The target was Immunity protein 30 domain-containing protein.

Target sequence: MLTKDDMLVALHDAITEDQEFELADEIVDAMEASPQPFDLVAPILELIANHPEVDFGSPGELVHFVEKFYHQGYEDLLLESVLKSPTVHNIWMLHRCYNDNDPNLVRQIQTLVGELKKDKTLDSQVRSMIEDLTW

Starting nanobody, numbered sequentially along the chain: EVQLVESGGGLVQAGGSLGLSCSASGLTFSLHNMGWYRQAPGKQREFVARINVNDGTIYADTVKGRFTISRDNAKNTVYLQMNSLKPEDTAVYYCSSKRYFEPRYWGQGTLVTVSS

Structure prediction before any mutation:
């Protein structure tokens, strides 16, 4: 059985030379069969945040995996990740949560987006993404 | 309709140089990462170079130092300058465009033949 560390190594190895993401089905199966699959959510969000130039898909296997934990702690970890390291991809993930229209979560998301809009040092591609979406 | 049209392919001697260009239409060019891929006979298509919307560049190890990608947003055109060409560079070269959350688009390809 793959360990958590082995799975995380495989995720980093799935980043291709052209900054795409190609994850083998066997690794996805191992992640879903992990005894504690939620423990992979924070490292996956960190991987996404630390590789802003990588196209992880639309939505891709990683997003599908973490969204299984929506209302189980995923959204809180995502908010924290976006606050620390906003990227085009994790802003888009945040907007997917926004579209569910949970009133408490919508308010938290709007507060975070408002703070990002005030940040004059925000990456221009991230700013463009925020401005292209409806919040 | 998105269209990517490559030009500049041809026959060149080993050690020579060749410039490729790719004109794009039907998309907002300045918002797309642009790239070049190549496919030699009997081989899988492989990455060559990419230029991001912020002009950051990425090259395959096999072409680093010999190839240069550039873009002109006013002309909706991406370029690939290929220097110190080798017979191993012989391939059909494809232009590619990608914007987050949209499909990747491909050109029809232009043949580059490097003779020894």
């Amino acid at each position: 059985m793959l360990t958590k560390d082995d799975m995380l190594v495989a995720l980093h190895d799935a980043i291709t030379e052209d900054q795409e993401f190609e994850l083998a089905d066997e690794i996805v199966d191992a992640m879903e069969a992990s005894p504690q699959p939620f423990d992979l959510v924070a490292p996956i969000l960190e991987l996404i945040a630390n590789h802003p130039e990588v196209d992880f898909g639309s939505p891709g296997e990683l997003v599908h995996f973490v969204e299984k934990f929506y209302h189980q702690g995923y959204e809180d970890l995502l908010l924290e990740s976006v606050l620390k390291s906003p990227t085009v991809h994790n802003i888009w993930m945040l907007h997917r949560c926004y579209n569910d229209n949970d009133p408490n979560l919508v308010r938290q998301i709007q507060t975070l987006v408002g703070e990002l809009k005030k940040d004059k040092t925000l990456d221009s591609q991230v700013r463009s993404m925020i401005e292209d979406l409806t919040w | 309709e998105v269209q990517l049209v490559e030009s500049g392919g041809g026959l060149v001697q080993a050690g020579g140089s060749l410039g490729l260009s790719c004109s794009a239409s039907g998309l907002t060019f300045s918002l797309h990462n642009m790239g070049w891929y190549r496919q030699a006979p009997g081989k899988q298509r492989e990455f060559v170079a990419r230029i991001n919307v912020n002009d950051g560049t990425i090259y395959a190890d096999t072409v680093k130092g010999r190839f240069t990608i550039s873009r002109d947003n006013a002309k909706n055109t991406v370029y690939l300058q290929m220097n110190s060409l080798k017979p191993e560079d012989t391939a059909v070269y494809y232009c590619s465009s990608k914007r987050y959350f949209e499909p990747r688009y491909w050109g029809q390809g232009t043949l580059v033949t490097v003779s020894s």

All structures and binding outcomes here were computed, and none was measured experimentally.

## Leu31Lys

Leu31Lys, in CDR1, was predicted to bind better than the starting nanobody, and this mutant became the template for further replacements. Leucine had made no steady contact, whereas lysine formed a salt bridge with target Asp132. That pairing apparently outweighed losses elsewhere: binder Arg50 gave up its hydrogen bond to the backbone of target Asp18, and binder Tyr100 its contacts with target Val54 and Asp55.

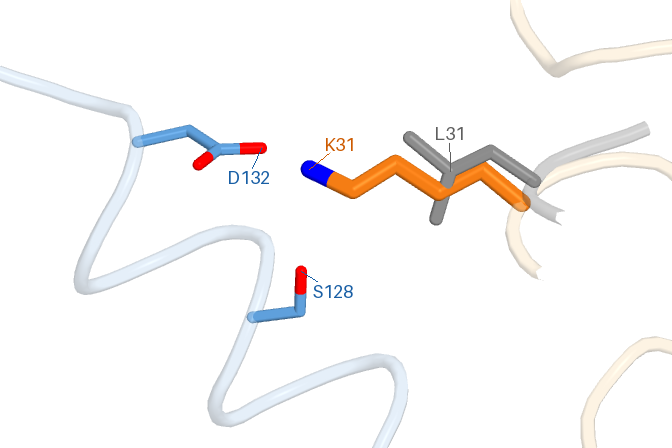
Leu31Lys, with the old side chain in gray, the new one in orange, and target Ser128 and Asp132 in blue. Only one of the repeated predictions is pictured each time, with dashes for its possible hydrogen bonds; the text follows the consensus of the predictions, so the two can differ.

## Arg50Thr

Arg50Thr, in CDR2, left predicted binding about the same, so the template stood. Arginine had rested against target Gln19 and held target Glu53 through a salt bridge and a hydrogen bond to its backbone. Threonine kept none of this, and the contacts did not explain why the loss was tolerated.

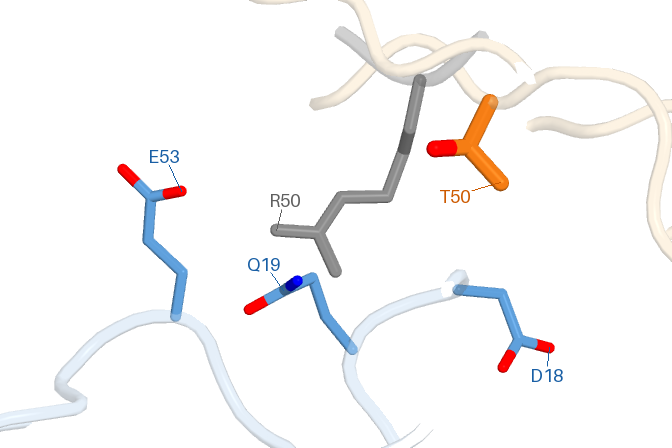
Arg50Thr beside target Asp18, Gln19 and Glu53.

## Arg104Tyr

The CDR3 replacement Arg104Tyr was expected to hurt binding and was dropped. Arginine had formed a salt bridge with Glu20 in an acidic target loop, while the mutant could not be placed reliably on the target. A neutral ring was probably a poor substitute for the positive charge.

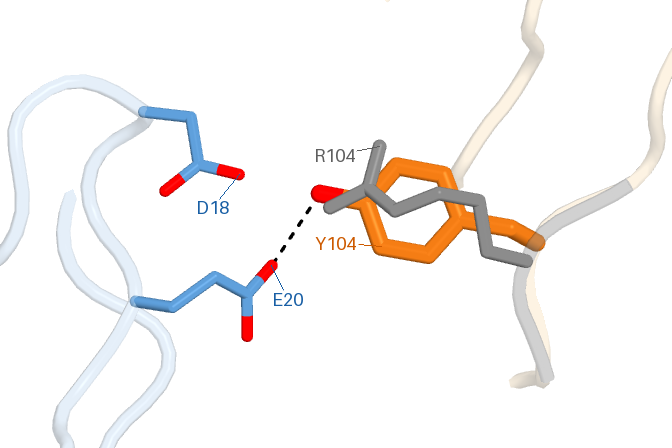
Arg104Tyr with target Asp18 and Glu20.

## Arg50Val

With Arg50Val, the nanobody was predicted to bind worse, and arginine stayed. The replacement removed the side chain that had reached target Gln19 and Glu53, and the modelled complex became uncertain. Since threonine had been tolerated, lost charge alone could not account for this. Valine is similar in shape but lacks the hydroxyl, suggesting that the site preferred a polar residue.

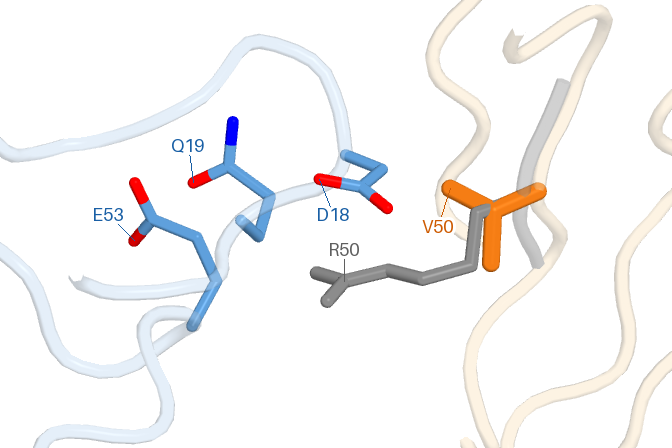
Arg50Val near target Asp18, Gln19 and Glu53.

## Val53Leu

Val53Leu, in CDR2, made little difference to predicted affinity and was not adopted. Both side chains lay against Gln125 in a target helix, and in the mutant binder Asn52 touched that glutamine too. Either aliphatic residue seemed adequate here.

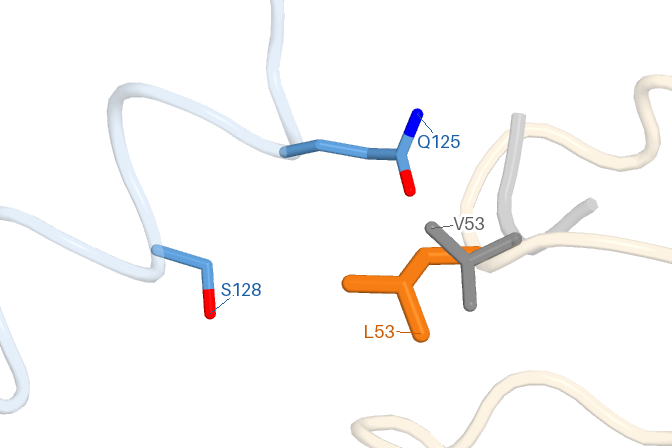
Val53Leu alongside target Gln125 and Ser128.

## Phe101Leu

The CDR3 mutant Phe101Leu was expected to bind about as well as the template, which was retained. Phenylalanine had contacted target Trp92 and Met129, while leucine reached only Trp92. Neighbouring binder Tyr100 gained packing and a hydrogen bond with target His89, which may have offset the smaller hydrophobic surface.

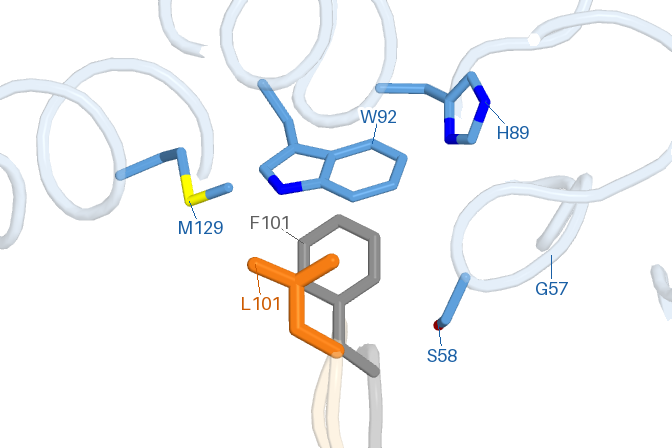
Phe101Leu among target Gly57, Ser58, His89, Trp92 and Met129.

## Lys98Tyr

Lys98Tyr, in CDR3, was predicted to diminish binding sharply and was rejected. Lysine had paired with target Asp55, and with tyrosine no dependable binding arrangement emerged. Losing the salt bridge was a likely cause, although the ring's bulk may have contributed.

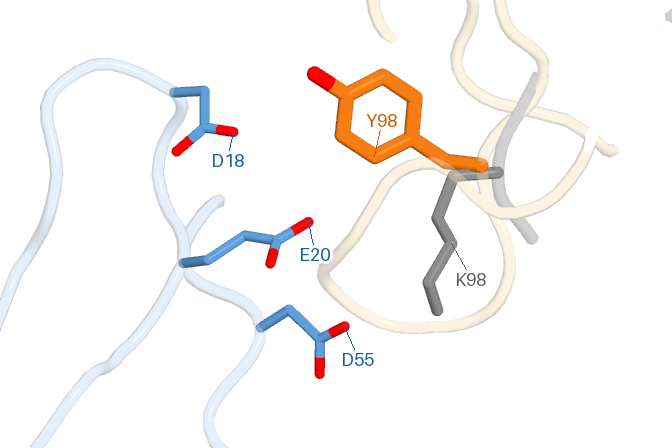
Lys98Tyr laid onto the template's pose, with target Asp18, Glu20 and Asp55.

## Arg99Lys

After Arg99Lys, also in CDR3, predicted binding was essentially unchanged, and the template kept arginine. Arginine had only grazed target Asp132, whereas lysine formed a salt bridge with it. Because the template already engaged that aspartate through Lys31, another partner may have added little.

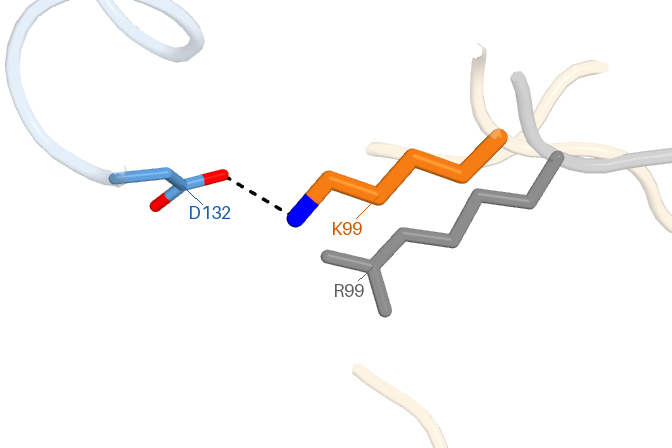
Arg99Lys next to target Asp132.

## Ile58Ala

Ile58Ala, in CDR2, was expected to reduce affinity and was set aside. Isoleucine had leaned on target Gln19, but alanine made no lasting contact. Its methyl group was presumably too short to cover this part of the target loop.

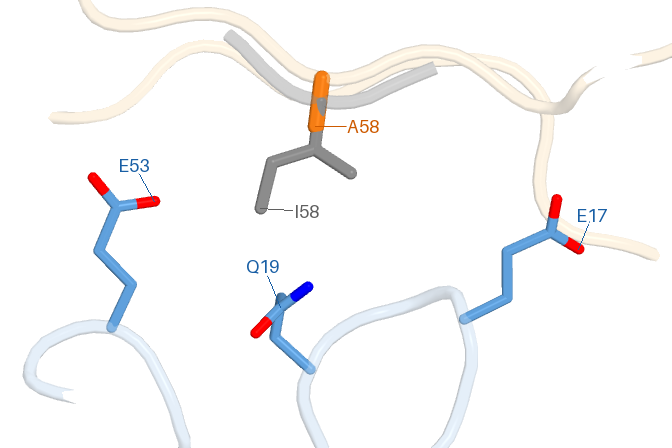
Ile58Ala with target Glu17, Gln19 and Glu53.

## Asn52His

The CDR2 mutant Asn52His was predicted to bind worse and was not carried forward. Asparagine had donated a hydrogen bond to target Glu53, while the mutant's position on the target was uncertain. Histidine can also donate hydrogen bonds, but its larger ring may not have matched the geometry of the amide.

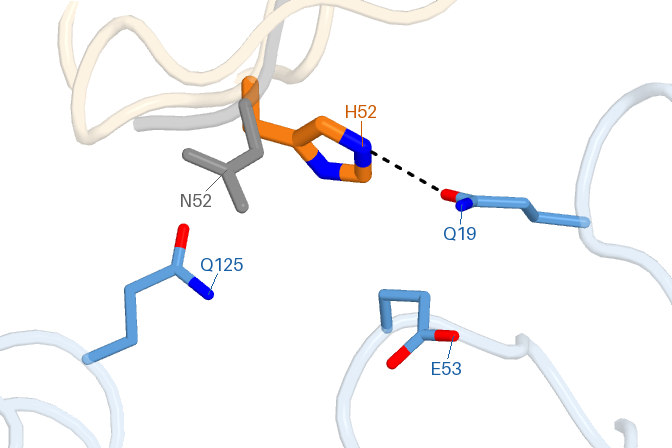
Asn52His beside target Gln19, Glu53 and Gln125.

## Asn54Tyr

Asn54Tyr, further along CDR2, was expected to hurt, so the template was unchanged. Asparagine had hydrogen-bonded to target Ser124 and sat against target Gln125. The mutant gave no trustworthy model of the complex, perhaps because a large ring fitted poorly where a compact polar group had met the helix.

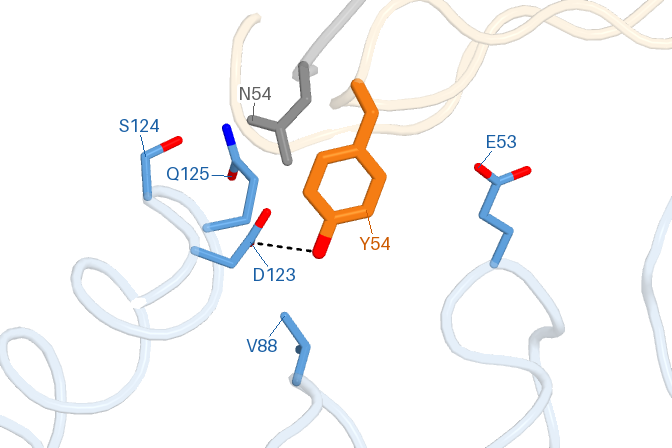
Asn54Tyr with target Glu53, Val88, Asp123, Ser124 and Gln125.

## Ile58Trp

Ile58Trp was predicted to boost binding, making Leu31Lys + Ile58Trp the template. Tryptophan preserved isoleucine's contact with target Gln19 and extended to target Glu53. Together with the alanine result, this suggested that the position rewarded surface coverage, since a broad ring can lie against the methylene groups of even polar side chains.

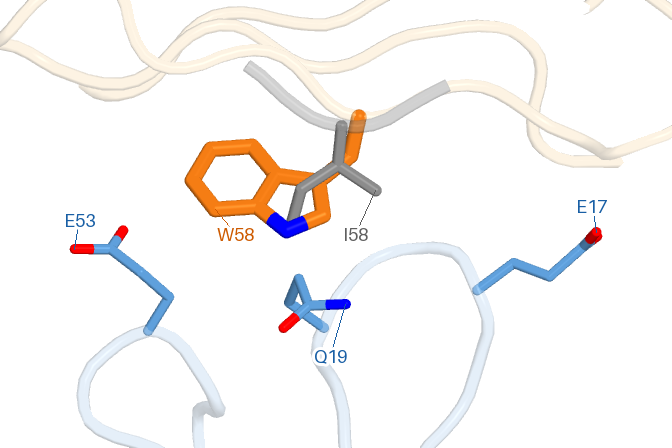
Ile58Trp near target Glu17, Gln19 and Glu53.

## Asn52Asp

On this template, Asn52Asp was expected to reduce affinity and was discarded. Asparagine had both touched and hydrogen-bonded to target Glu53, whereas aspartate held no stable contact. Binder Arg50 also lost its salt bridge to that glutamate, while regaining a hydrogen bond to the backbone of target Asp18. Turning a donor into a negative charge probably repelled the glutamate.

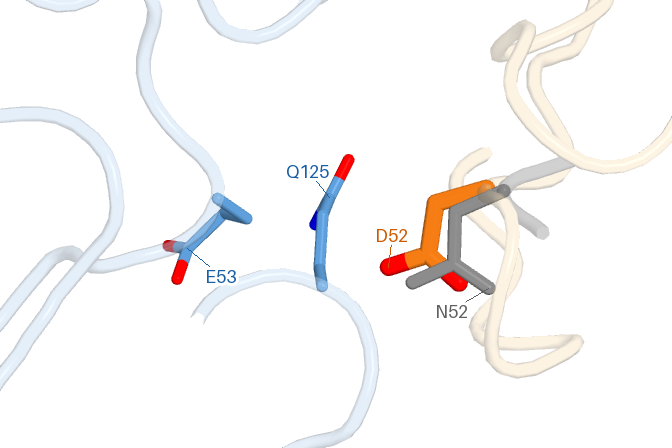
Asn52Asp alongside target Glu53 and Gln125.

## Asn33Arg

The CDR1 mutant Asn33Arg was predicted to bind far worse and went no further. Asparagine had only brushed target Gln125. Arginine hydrogen-bonded to the backbone of target Glu53, and binder Arg50 to that of target Asp18. However, CDR2 lost the Arg50 salt bridge and Asn52 packing with target Glu53, along with the Asn54 hydrogen bond to target Ser124. The long side chain seemed to disrupt its neighbours despite its suitable charge.

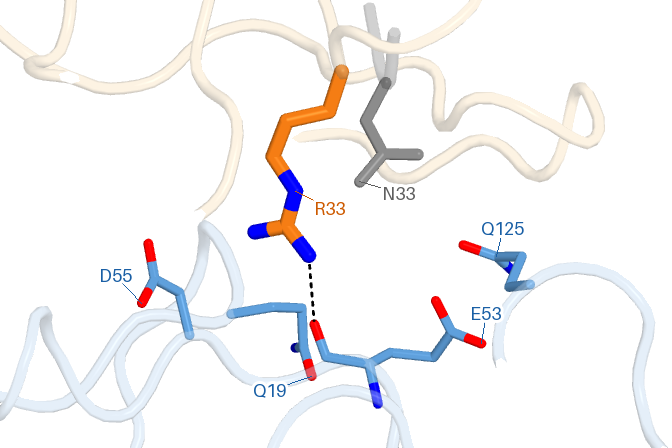
Asn33Arg among target Gln19, Glu53, Asp55 and Gln125.

## Tyr59Phe

Tyr59Phe, in CDR2, was predicted to be neutral for binding, and tyrosine was kept. Neither residue engaged the target steadily, so the hydroxyl probably had no role at the interface.

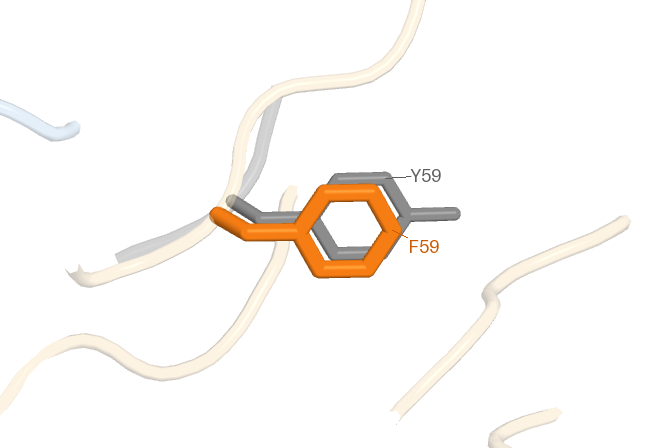
Tyr59Phe, with no target residue close enough to be drawn.

## Tyr100Asn

For Tyr100Asn, in CDR3, the prediction was a large drop in affinity, and the template stood. Tyrosine had hydrogen-bonded to the backbone of target Pro52 and packed against target Val88. The mutant could not be positioned with confidence, plausibly because a small polar amide was a poor partner for the nonpolar valine.

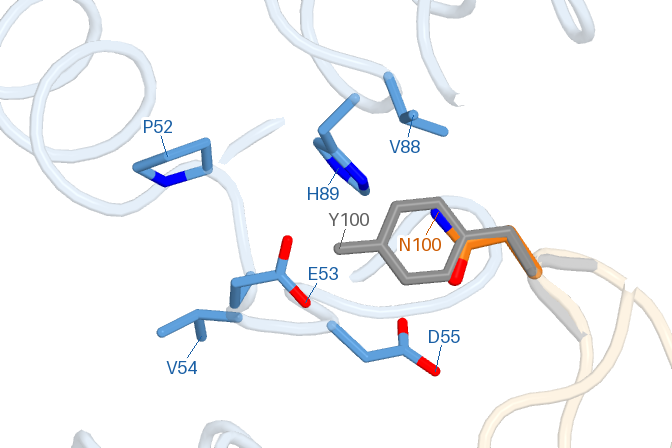
Tyr100Asn laid onto the template's pose, with target Pro52, Glu53, Val54, Asp55, Val88 and His89.

## Asn54Asp

Asn54Asp was predicted to diminish binding greatly and was not kept. The hydrogen bond to target Ser124 gave way to one with target Gln125, and the new carboxylate sat close to target Asp123. Binder Asn52 lost its contacts with target Glu53, and binder Arg50 traded its salt bridge there for a hydrogen bond to the backbone of target Asp18. Charge repulsion may have unsettled much of CDR2.

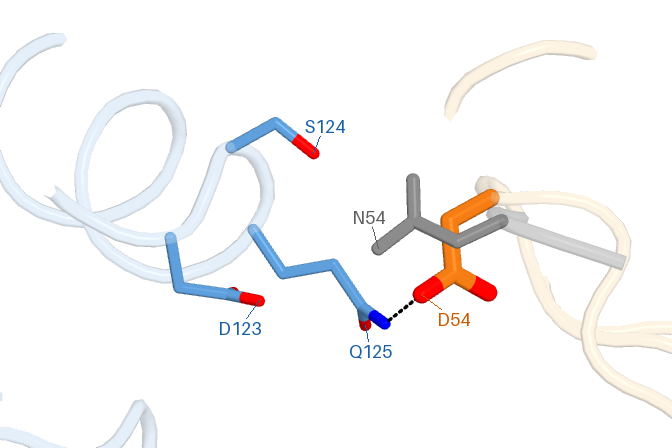
Asn54Asp beside target Asp123, Ser124 and Gln125.

## Tyr100Pro

Tyr100Pro was expected to enhance affinity and joined the template. Proline gave up the hydrogen bond to the backbone of target Pro52 but stayed against target Val88, and binder Phe101 gained contact with target His89. Set against the asparagine mutant, this suggested that nonpolar contact mattered more than the hydrogen bond. Proline's restricted backbone may also have steadied CDR3.

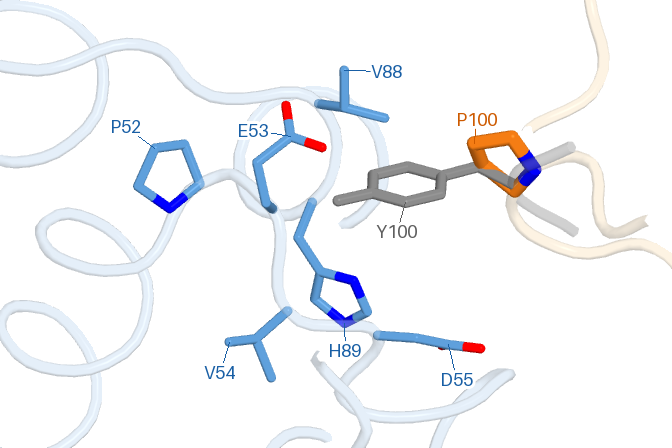
Tyr100Pro with target Pro52, Glu53, Val54, Asp55, Val88 and His89.

## What the predictions favored

The best design, Leu31Lys + Ile58Trp + Tyr100Pro, had a confidently modelled interface and was predicted to bind far better than the starting nanobody.

Final sequence: EVQLVESGGGLVQAGGSLGLSCSASGLTFSKHNMGWYRQAPGKQREFVARINVNDGTWYADTVKGRFTISRDNAKNTVYLQMNSLKPEDTAVYYCSSKRPFEPRYWGQGTLVTVSS

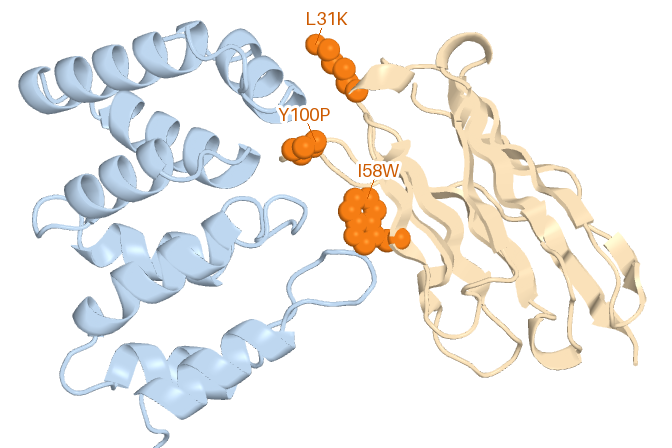
The whole final complex, with the target in pale blue, the binder in pale orange, and the side chains from Leu31Lys + Ile58Trp + Tyr100Pro as orange spheres.

The predictions favored positive side chains placed to meet the target's acidic residues: binder Lys31 and Arg99 at Asp132, Lys98 at Asp55, and Arg104 at Glu20. Binder Arg50 paired with target Glu53, although polar threonine served about as well on an earlier template. Small neutral amides were preferred at binder positions 52 and 54, where they hydrogen-bonded to target Glu53 and Ser124.

For packing, the models favored a large aromatic residue at binder position 58, against target Gln19 and Glu53. They also favored proline at binder position 100 and a hydrophobic residue at 101, over the target patch of Val88, His89, Trp92 and Met129. Framework Tyr37, Phe47 and Asp61 met the target's Glu17 and Asp18 loop but were never varied, leaving the like-charge approach of Asp61 to Glu17 unexamined.

Conservative replacements at binder positions 53, 59, 99 and 101 made little predicted difference. The predictions argued against acidic or bulky residues at 52 and 54, tyrosine at 98 or 104, valine at 50, alanine at 58 and asparagine at 100. They also disfavored arginine at 33, suggesting that added positive charge helped on this acidic surface only where there was room for it.